How can a small protein grip a surface that mixes oily side chains with polar groups already well served by water? The site considered here, on a C-type lysozyme inhibitor domain-containing protein from Pseudoalteromonas phenolica, poses that problem across strand, helix and loop. The binder is an 86-residue minibinder. All structures and binding outcomes below are computed, not measured.

Target sequence: MKKLALTLALCLVSITSVQAKVVTCEDKIDSITVQPNNDVWIWFEYEDTAKLKANHSRRYELLGRAYIAMANKETVRFKIDNGELRSTKCHDLDTGFSTLIDIVN

Starting binder: MSRERERERERERERLRFAGRGPSVSTEVIREFLESQKRVLRGEQPKILIVPNPDGSFTIMPLDPKDIPAVQKIIDALERALRERQ

Each trial is compared with the baseline, the best design so far.

## Trial 1: S36I

What's the binding verdict on S36I?

Prediction: Favorable, with much stronger binding. The starting design has no reliable placement on the target. With the replacement, Ile36 in the binder's second helix lightly contacts target Tyr67. A nonpolar side chain plausibly suits that ring better than serine's hydroxyl and may steady the helix, though so light a contact hardly explains the whole gain. S36I enters the baseline.

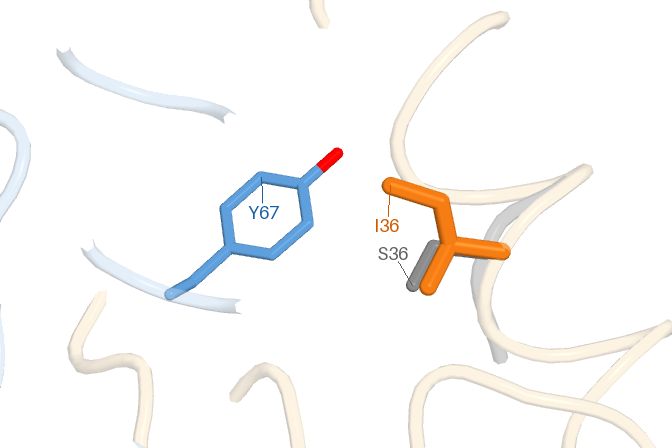
S36I beside target Tyr67, with the old side chain gray, the new one orange and the target blue. Only one of the repeated predictions is pictured each time, with dashes for its possible hydrogen bonds; the discussion ignores those that don't recur across predictions.

## Trial 2: G56V

How does G56V affect complex formation?

Prediction: Complex formation is strongly disfavored. Gly56, in the binder's second strand, grazes target Pro36, whereas the valine variant has no convincing bound arrangement. Valine branches right beside the backbone and may resist a conformation that glycine adopts easily. Gly56 stays.

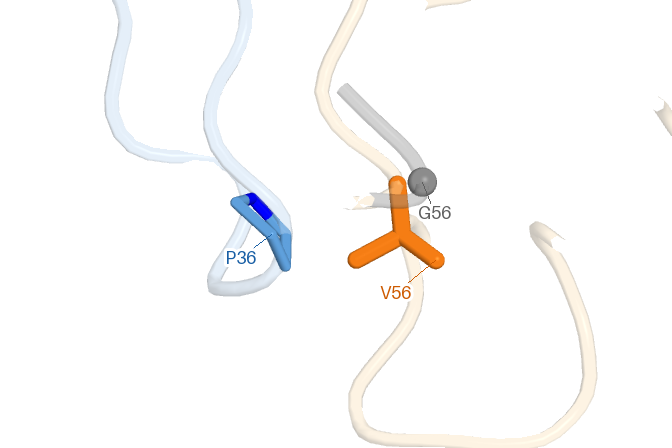
G56V beside target Pro36.

## Trial 3: I60F

Does I60F make the binder stick better?

Prediction: No, it makes binding much worse. Ile60, also in the binder's second strand, forms a backbone hydrogen bond with target Ile32 and rests against target Ile32 and Tyr67. With phenylalanine, the binder cannot be placed reliably. Both residues are hydrophobic, so the rigid ring's size or shape is the likely difficulty. The baseline stands.

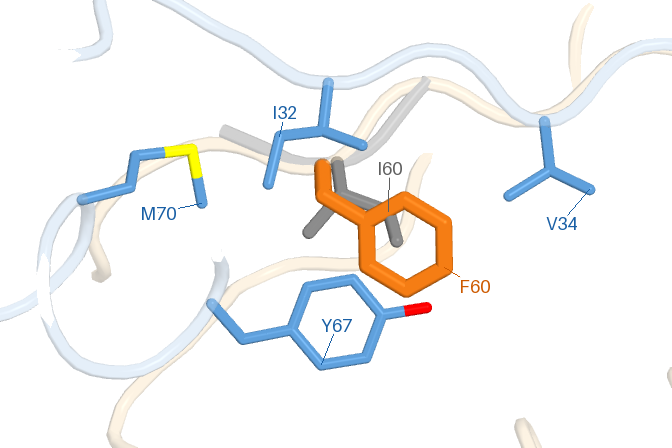
I60F among target Ile32, Val34, Tyr67 and Met70.

## Trial 4: S24A

What's the binding verdict on S24A?

Prediction: Indifferent, with no real change. Serine and alanine at this binder loop position both brush target Pro36, suggesting that the hydroxyl contributes little. The replacement is not kept.

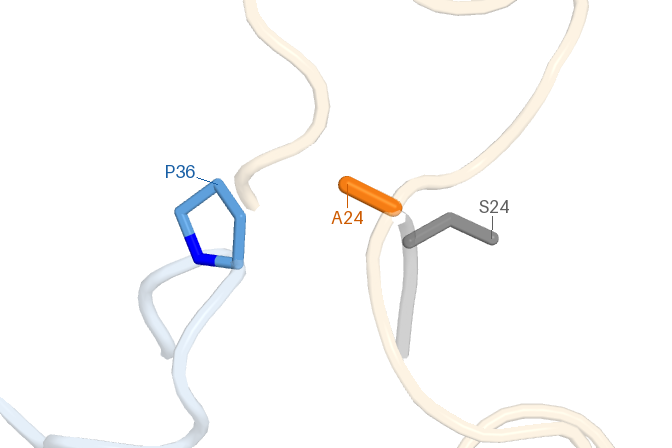
S24A beside target Pro36.

## Trial 5: P46R

What does P46R do to complex formation?

Prediction: It is strongly disfavored. Pro46, in a binder loop, lies against target Tyr67, and no dependable complex emerges with arginine. Proline stiffens a loop and offers an aromatic ring a compact nonpolar surface, and a flexible, charged chain probably does both jobs less well. Pro46 stays.

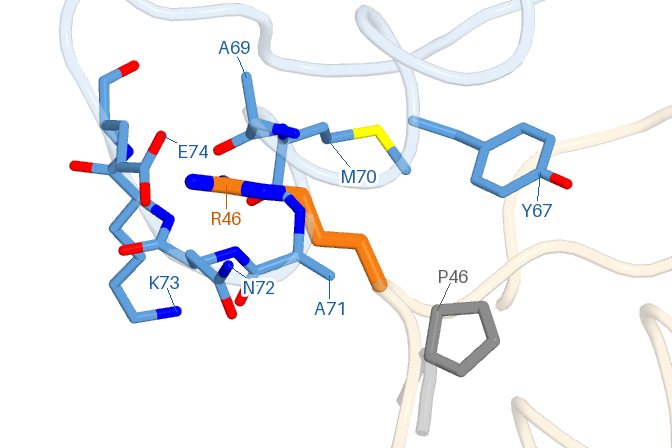
P46R laid onto the earlier design's pose, near target Tyr67 and Ala69 through Glu74.

## Trial 6: V29K

Does V29K improve the binder's hold?

Prediction: No, binding becomes much worse. Val29, in the binder's second helix, lightly touches target Asn38. Lysine instead puts a positive charge near target Arg59. Repulsion is the likely cause, apparently outweighing new packing of binder Ile48 and Ile60 against target Met70. Val29 stays.

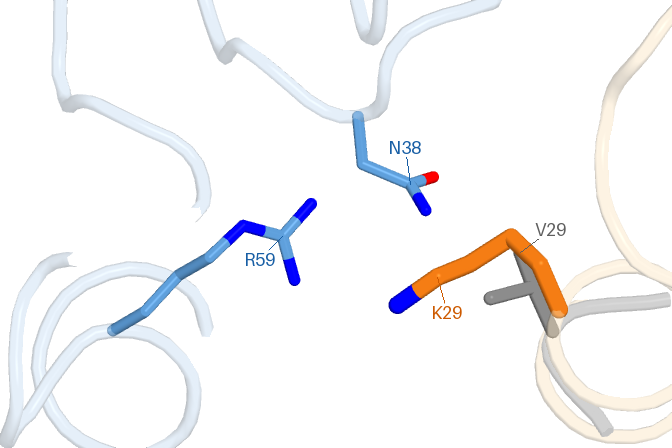
V29K near target Asn38 and Arg59.

## Trial 7: Q45G/G56I/F58W

What's the binding verdict on Q45G/G56I/F58W?

Prediction: Unfavorable, with much weaker binding. In the baseline, binder loop residue Gln45 grazes target Asn72, binder Gly56 grazes target Pro36, and binder Phe58, in the second strand, hydrogen-bonds backbone to backbone with target Val34. The variant has no trustworthy placement and is dropped. Isoleucine branches like valine, echoing trial 2, but the flexible glycine or bulky tryptophan could also be responsible.

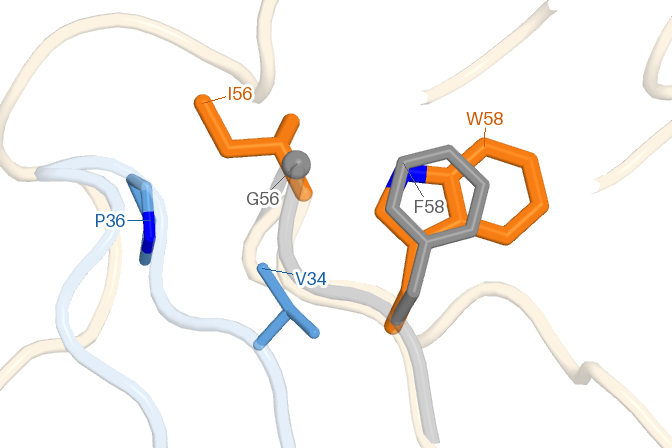
F58W and G56I near target Val34 and Pro36.

## Trial 8: E32Q/G56H/P62Q

How does E32Q/G56H/P62Q affect complex formation?

Prediction: It is essentially unaffected. Glu32, in the binder's second helix, only skims target Tyr60 and Tyr67, while Gln32 packs against and hydrogen-bonds to Tyr67. In the binder's second strand, Pro62 rests on target Met70, while Gln62 hydrogen-bonds to that residue's backbone and meets target Lys73. Binder Ser24 also gains backbone hydrogen bonds to target Pro36 and Asn38, and binder Glu28 settles against target Tyr60.

The new bonds may merely repay the cost of displacing water. Binder His56 still grazes target Pro36, suggesting that glycine is not essential there. The baseline is unchanged.

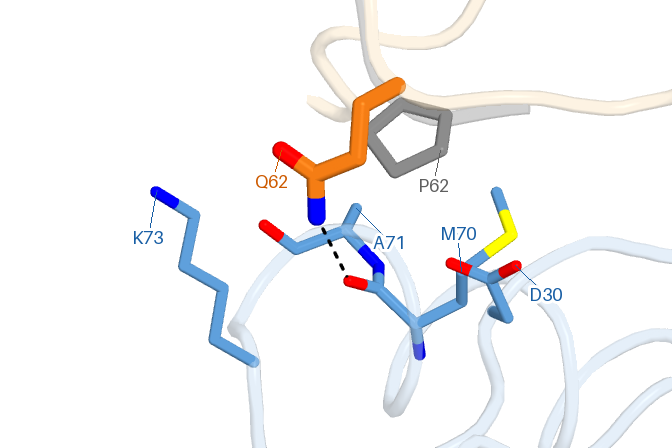
P62Q near target Asp30, Met70, Ala71 and Lys73.

## Trial 9: E32P

Does E32P make the binder stick better?

Prediction: No, it makes binding much worse. Binder Glu32 has only light contact with target Tyr60 and Tyr67, yet proline leaves no credible complex. Since glutamine is tolerated in trial 8, the likelier problem is helix disruption: proline lacks the backbone NH that helical hydrogen bonding needs. Glu32 stays.

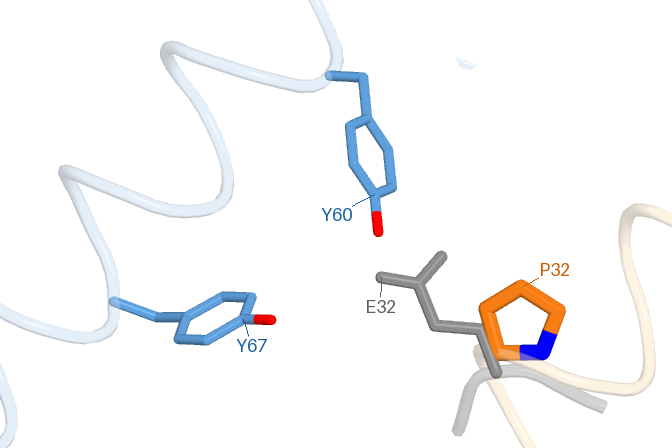
E32P laid onto the earlier design's pose, near target Tyr60 and Tyr67.

## Trial 10: V25F

What's the binding verdict on V25F?

Prediction: Unfavorable, with weaker binding. Binder loop residue Val25 brushes target Val34, Gln35, Pro36 and Asn38, whereas phenylalanine leans on Pro36 alone. Binder Pro46 and Ile48 gain packing against target Ile68 and Met70, respectively, but the smaller valine seems to fit its surroundings better. Val25 stays.

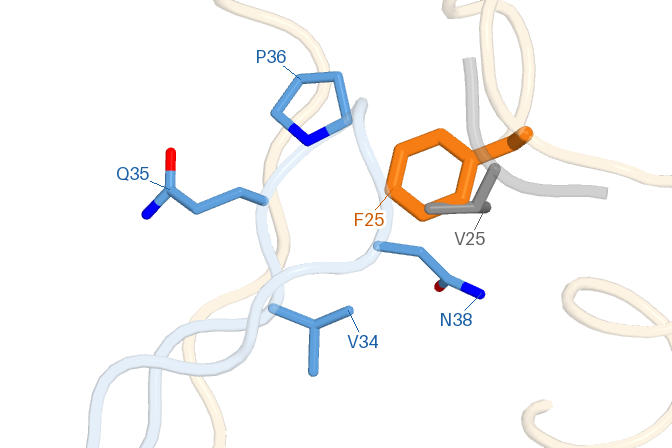
V25F near target Val34, Gln35, Pro36 and Asn38.

## Trial 11: F58Y

What does F58Y do to complex formation?

Prediction: It is strongly favored. Binder Tyr58 keeps phenylalanine's backbone hydrogen bond with target Val34. The differences appear in a binder loop, where Pro23 now packs against target Asn37 and the Ser24 backbone hydrogen-bonds to target Pro36 and Asn38. The added hydroxyl may help seat this loop indirectly. However, the same Ser24 bonds bring no net benefit in trial 8, so contacts explain the gain only partly. F58Y joins S36I in the baseline.

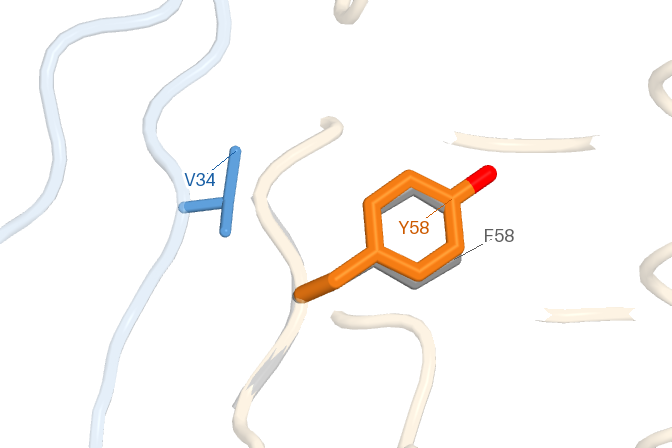
F58Y beside target Val34.

## Trial 12: S26T/Y58I/T59W

Does S26T/Y58I/T59W improve the binder's hold?

Prediction: No, binding becomes much worse. The backbone of binder loop residue Ser26 hydrogen-bonds to target Asn38, but threonine makes no lasting contact. Binder Ile58 retains the backbone bond to target Val34. Binder Thr59 skims target Ile32 and Thr33, whereas tryptophan presses against target Ser31, Thr33 and Trp43.

The binder shifts, and its Pro23, Ser24 and Pro46 lose contacts with target Asn37, Pro36 and Tyr67, respectively. Local packing seems to come at the expense of the wider fit, though no single replacement can be blamed. None is kept.

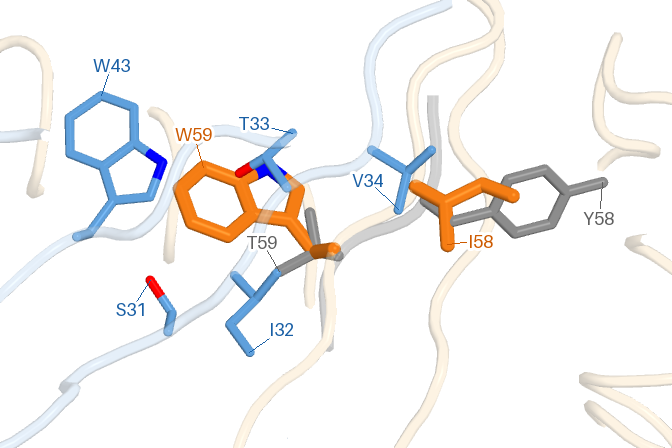
Y58I and T59W near target Ser31 through Val34 and Trp43.

## Trial 13: E6R/I60L/A70K

What's the binding verdict on E6R/I60L/A70K?

Prediction: Favorable, with stronger binding. Binder positions 6 and 70, in the first and third helices, have no persistent target contact before or after. Binder Leu60 keeps the backbone bond to target Ile32 and the packing against target Tyr67, but gives up packing against Ile32. Meanwhile, binder Glu32, Pro46 and Ile48 gain packing against target Tyr67, Ile68 and Met70, respectively. Leucine may let the binder settle against this target helix, although the charge changes could also matter. All three enter the baseline.

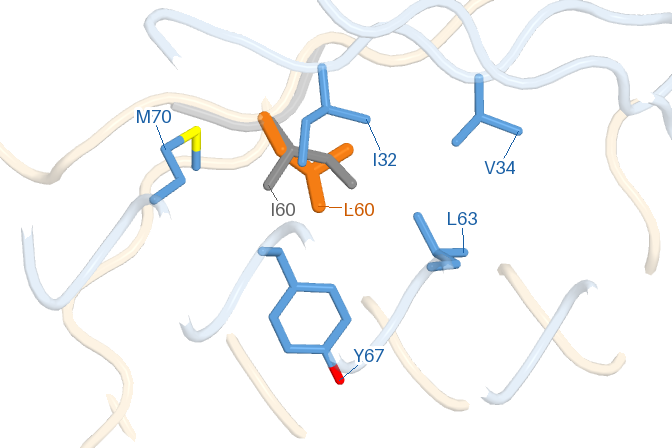
I60L among target Ile32, Val34, Leu63, Tyr67 and Met70.

## Trial 14: S26Y/I48S/Y58L

How does S26Y/I48S/Y58L affect complex formation?

Prediction: It is strongly disfavored. Ile48, in the binder's first strand, lies against target Tyr67, Met70 and Ala71, while the backbones of binder Ser26 and Tyr58 bond to target Asn38 and Val34. The variant finds no reliable placement. A small, polar serine probably covers that hydrophobic patch poorly, but its effect cannot be separated from the other replacements. The baseline stands.

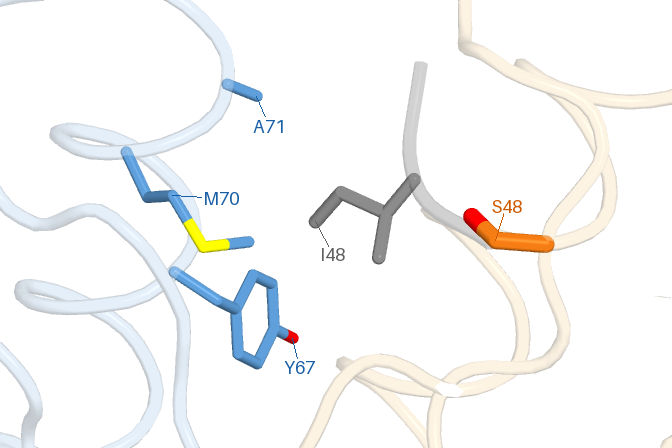
I48S laid onto the earlier design's pose, near target Tyr67, Met70 and Ala71.

## Trial 15: P23R/S26N/M61L

Does P23R/S26N/M61L make the binder stick better?

Prediction: No, binding stays roughly where it is. Binder Arg23 grazes target Pro36, as proline does. Binder Asn26 keeps the backbone bond to target Asn38, packs against it, and adds hydrogen bonds to it and to target Tyr60. In the binder's second strand, Met61 brushes target Met70, and leucine also reaches target Asp30 and Ser31. Again, the extra polar contacts may only replace bonds to water. The baseline is unchanged.

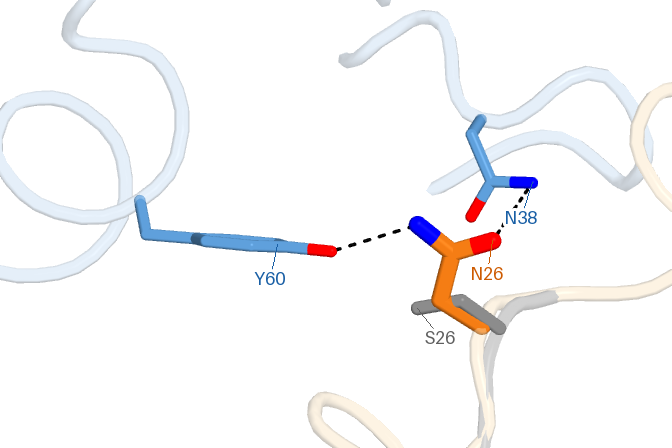
S26N near target Asn38 and Tyr60.

## Trial 16: P23E

What's the binding verdict on P23E?

Prediction: Indifferent, with no real change. Where binder Pro23 grazes target Pro36, glutamate packs against Pro36 and Asn37. The binder shifts: its Arg3 hydrogen-bonds to the backbone of target Tyr46, and its Arg6 and Arg7 form salt bridges with target Asp48 and Asp30, respectively. Salt bridges often yield little when exposed to water, which may apply here. P23E is not kept.

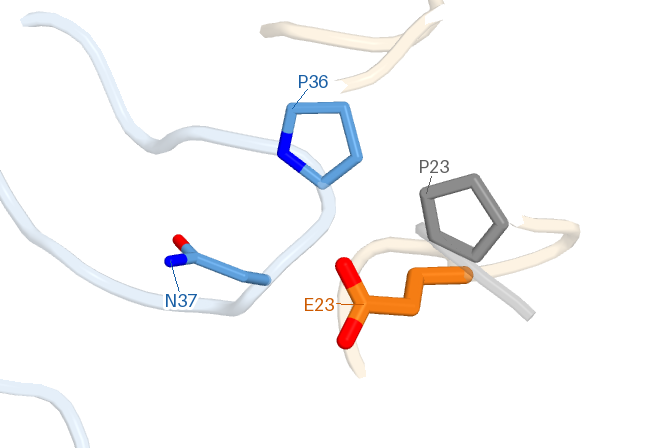
P23E near target Pro36 and Asn37.

## What the target wants

The best design overall carries E6R/S36I/F58Y/I60L/A70K. Its interface is modelled with confidence, and it is predicted to bind far better than the start.

Final binder: MSRERRRERERERERLRFAGRGPSVSTEVIREFLEIQKRVLRGEQPKILIVPNPDGSYTLMPLDPKDIPKVQKIIDALERALRERQ

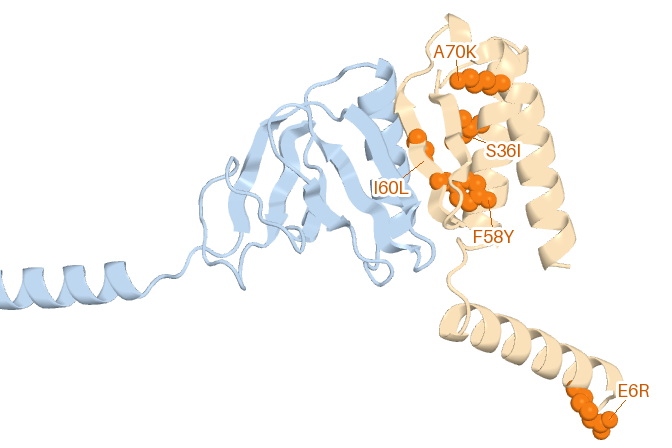
The whole final complex, with the target pale blue, the binder pale orange and side chains that differ from the start as orange spheres.

The predictions favor a binder that pairs a strand with the target's strand and covers the neighboring helical surface. The backbones of binder Tyr58 and Leu60 bond to target Val34 and Ile32, while binder Thr59 hydrogen-bonds to target Thr33. Tyrosine is preferred to phenylalanine at binder position 58, and an aliphatic side chain at 60.

Around target Tyr67, Ile68, Met70 and Ala71, the predictions favor compact nonpolar side chains, supplied by binder Ile36, Pro46, Ile48, Leu60 and Pro62. Binder Glu28 and Glu32 add packing and hydrogen bonds to target Tyr60 and Tyr67, respectively. Binder Val29 also rests on Tyr60, and binder Val25 and Phe33 cover target Val34. Binder Ser24 and Ser26 hold the target's Pro36 to Asn38 segment through their backbones, so small side chains appear sufficient.

On the binder, the predictions argue against positive charge at 29, proline at 32, arginine at 46, phenylalanine at 25 or 60, and branching next to the backbone at 56. They favor preserving the overall fit, since added contacts alone often bring no predicted gain.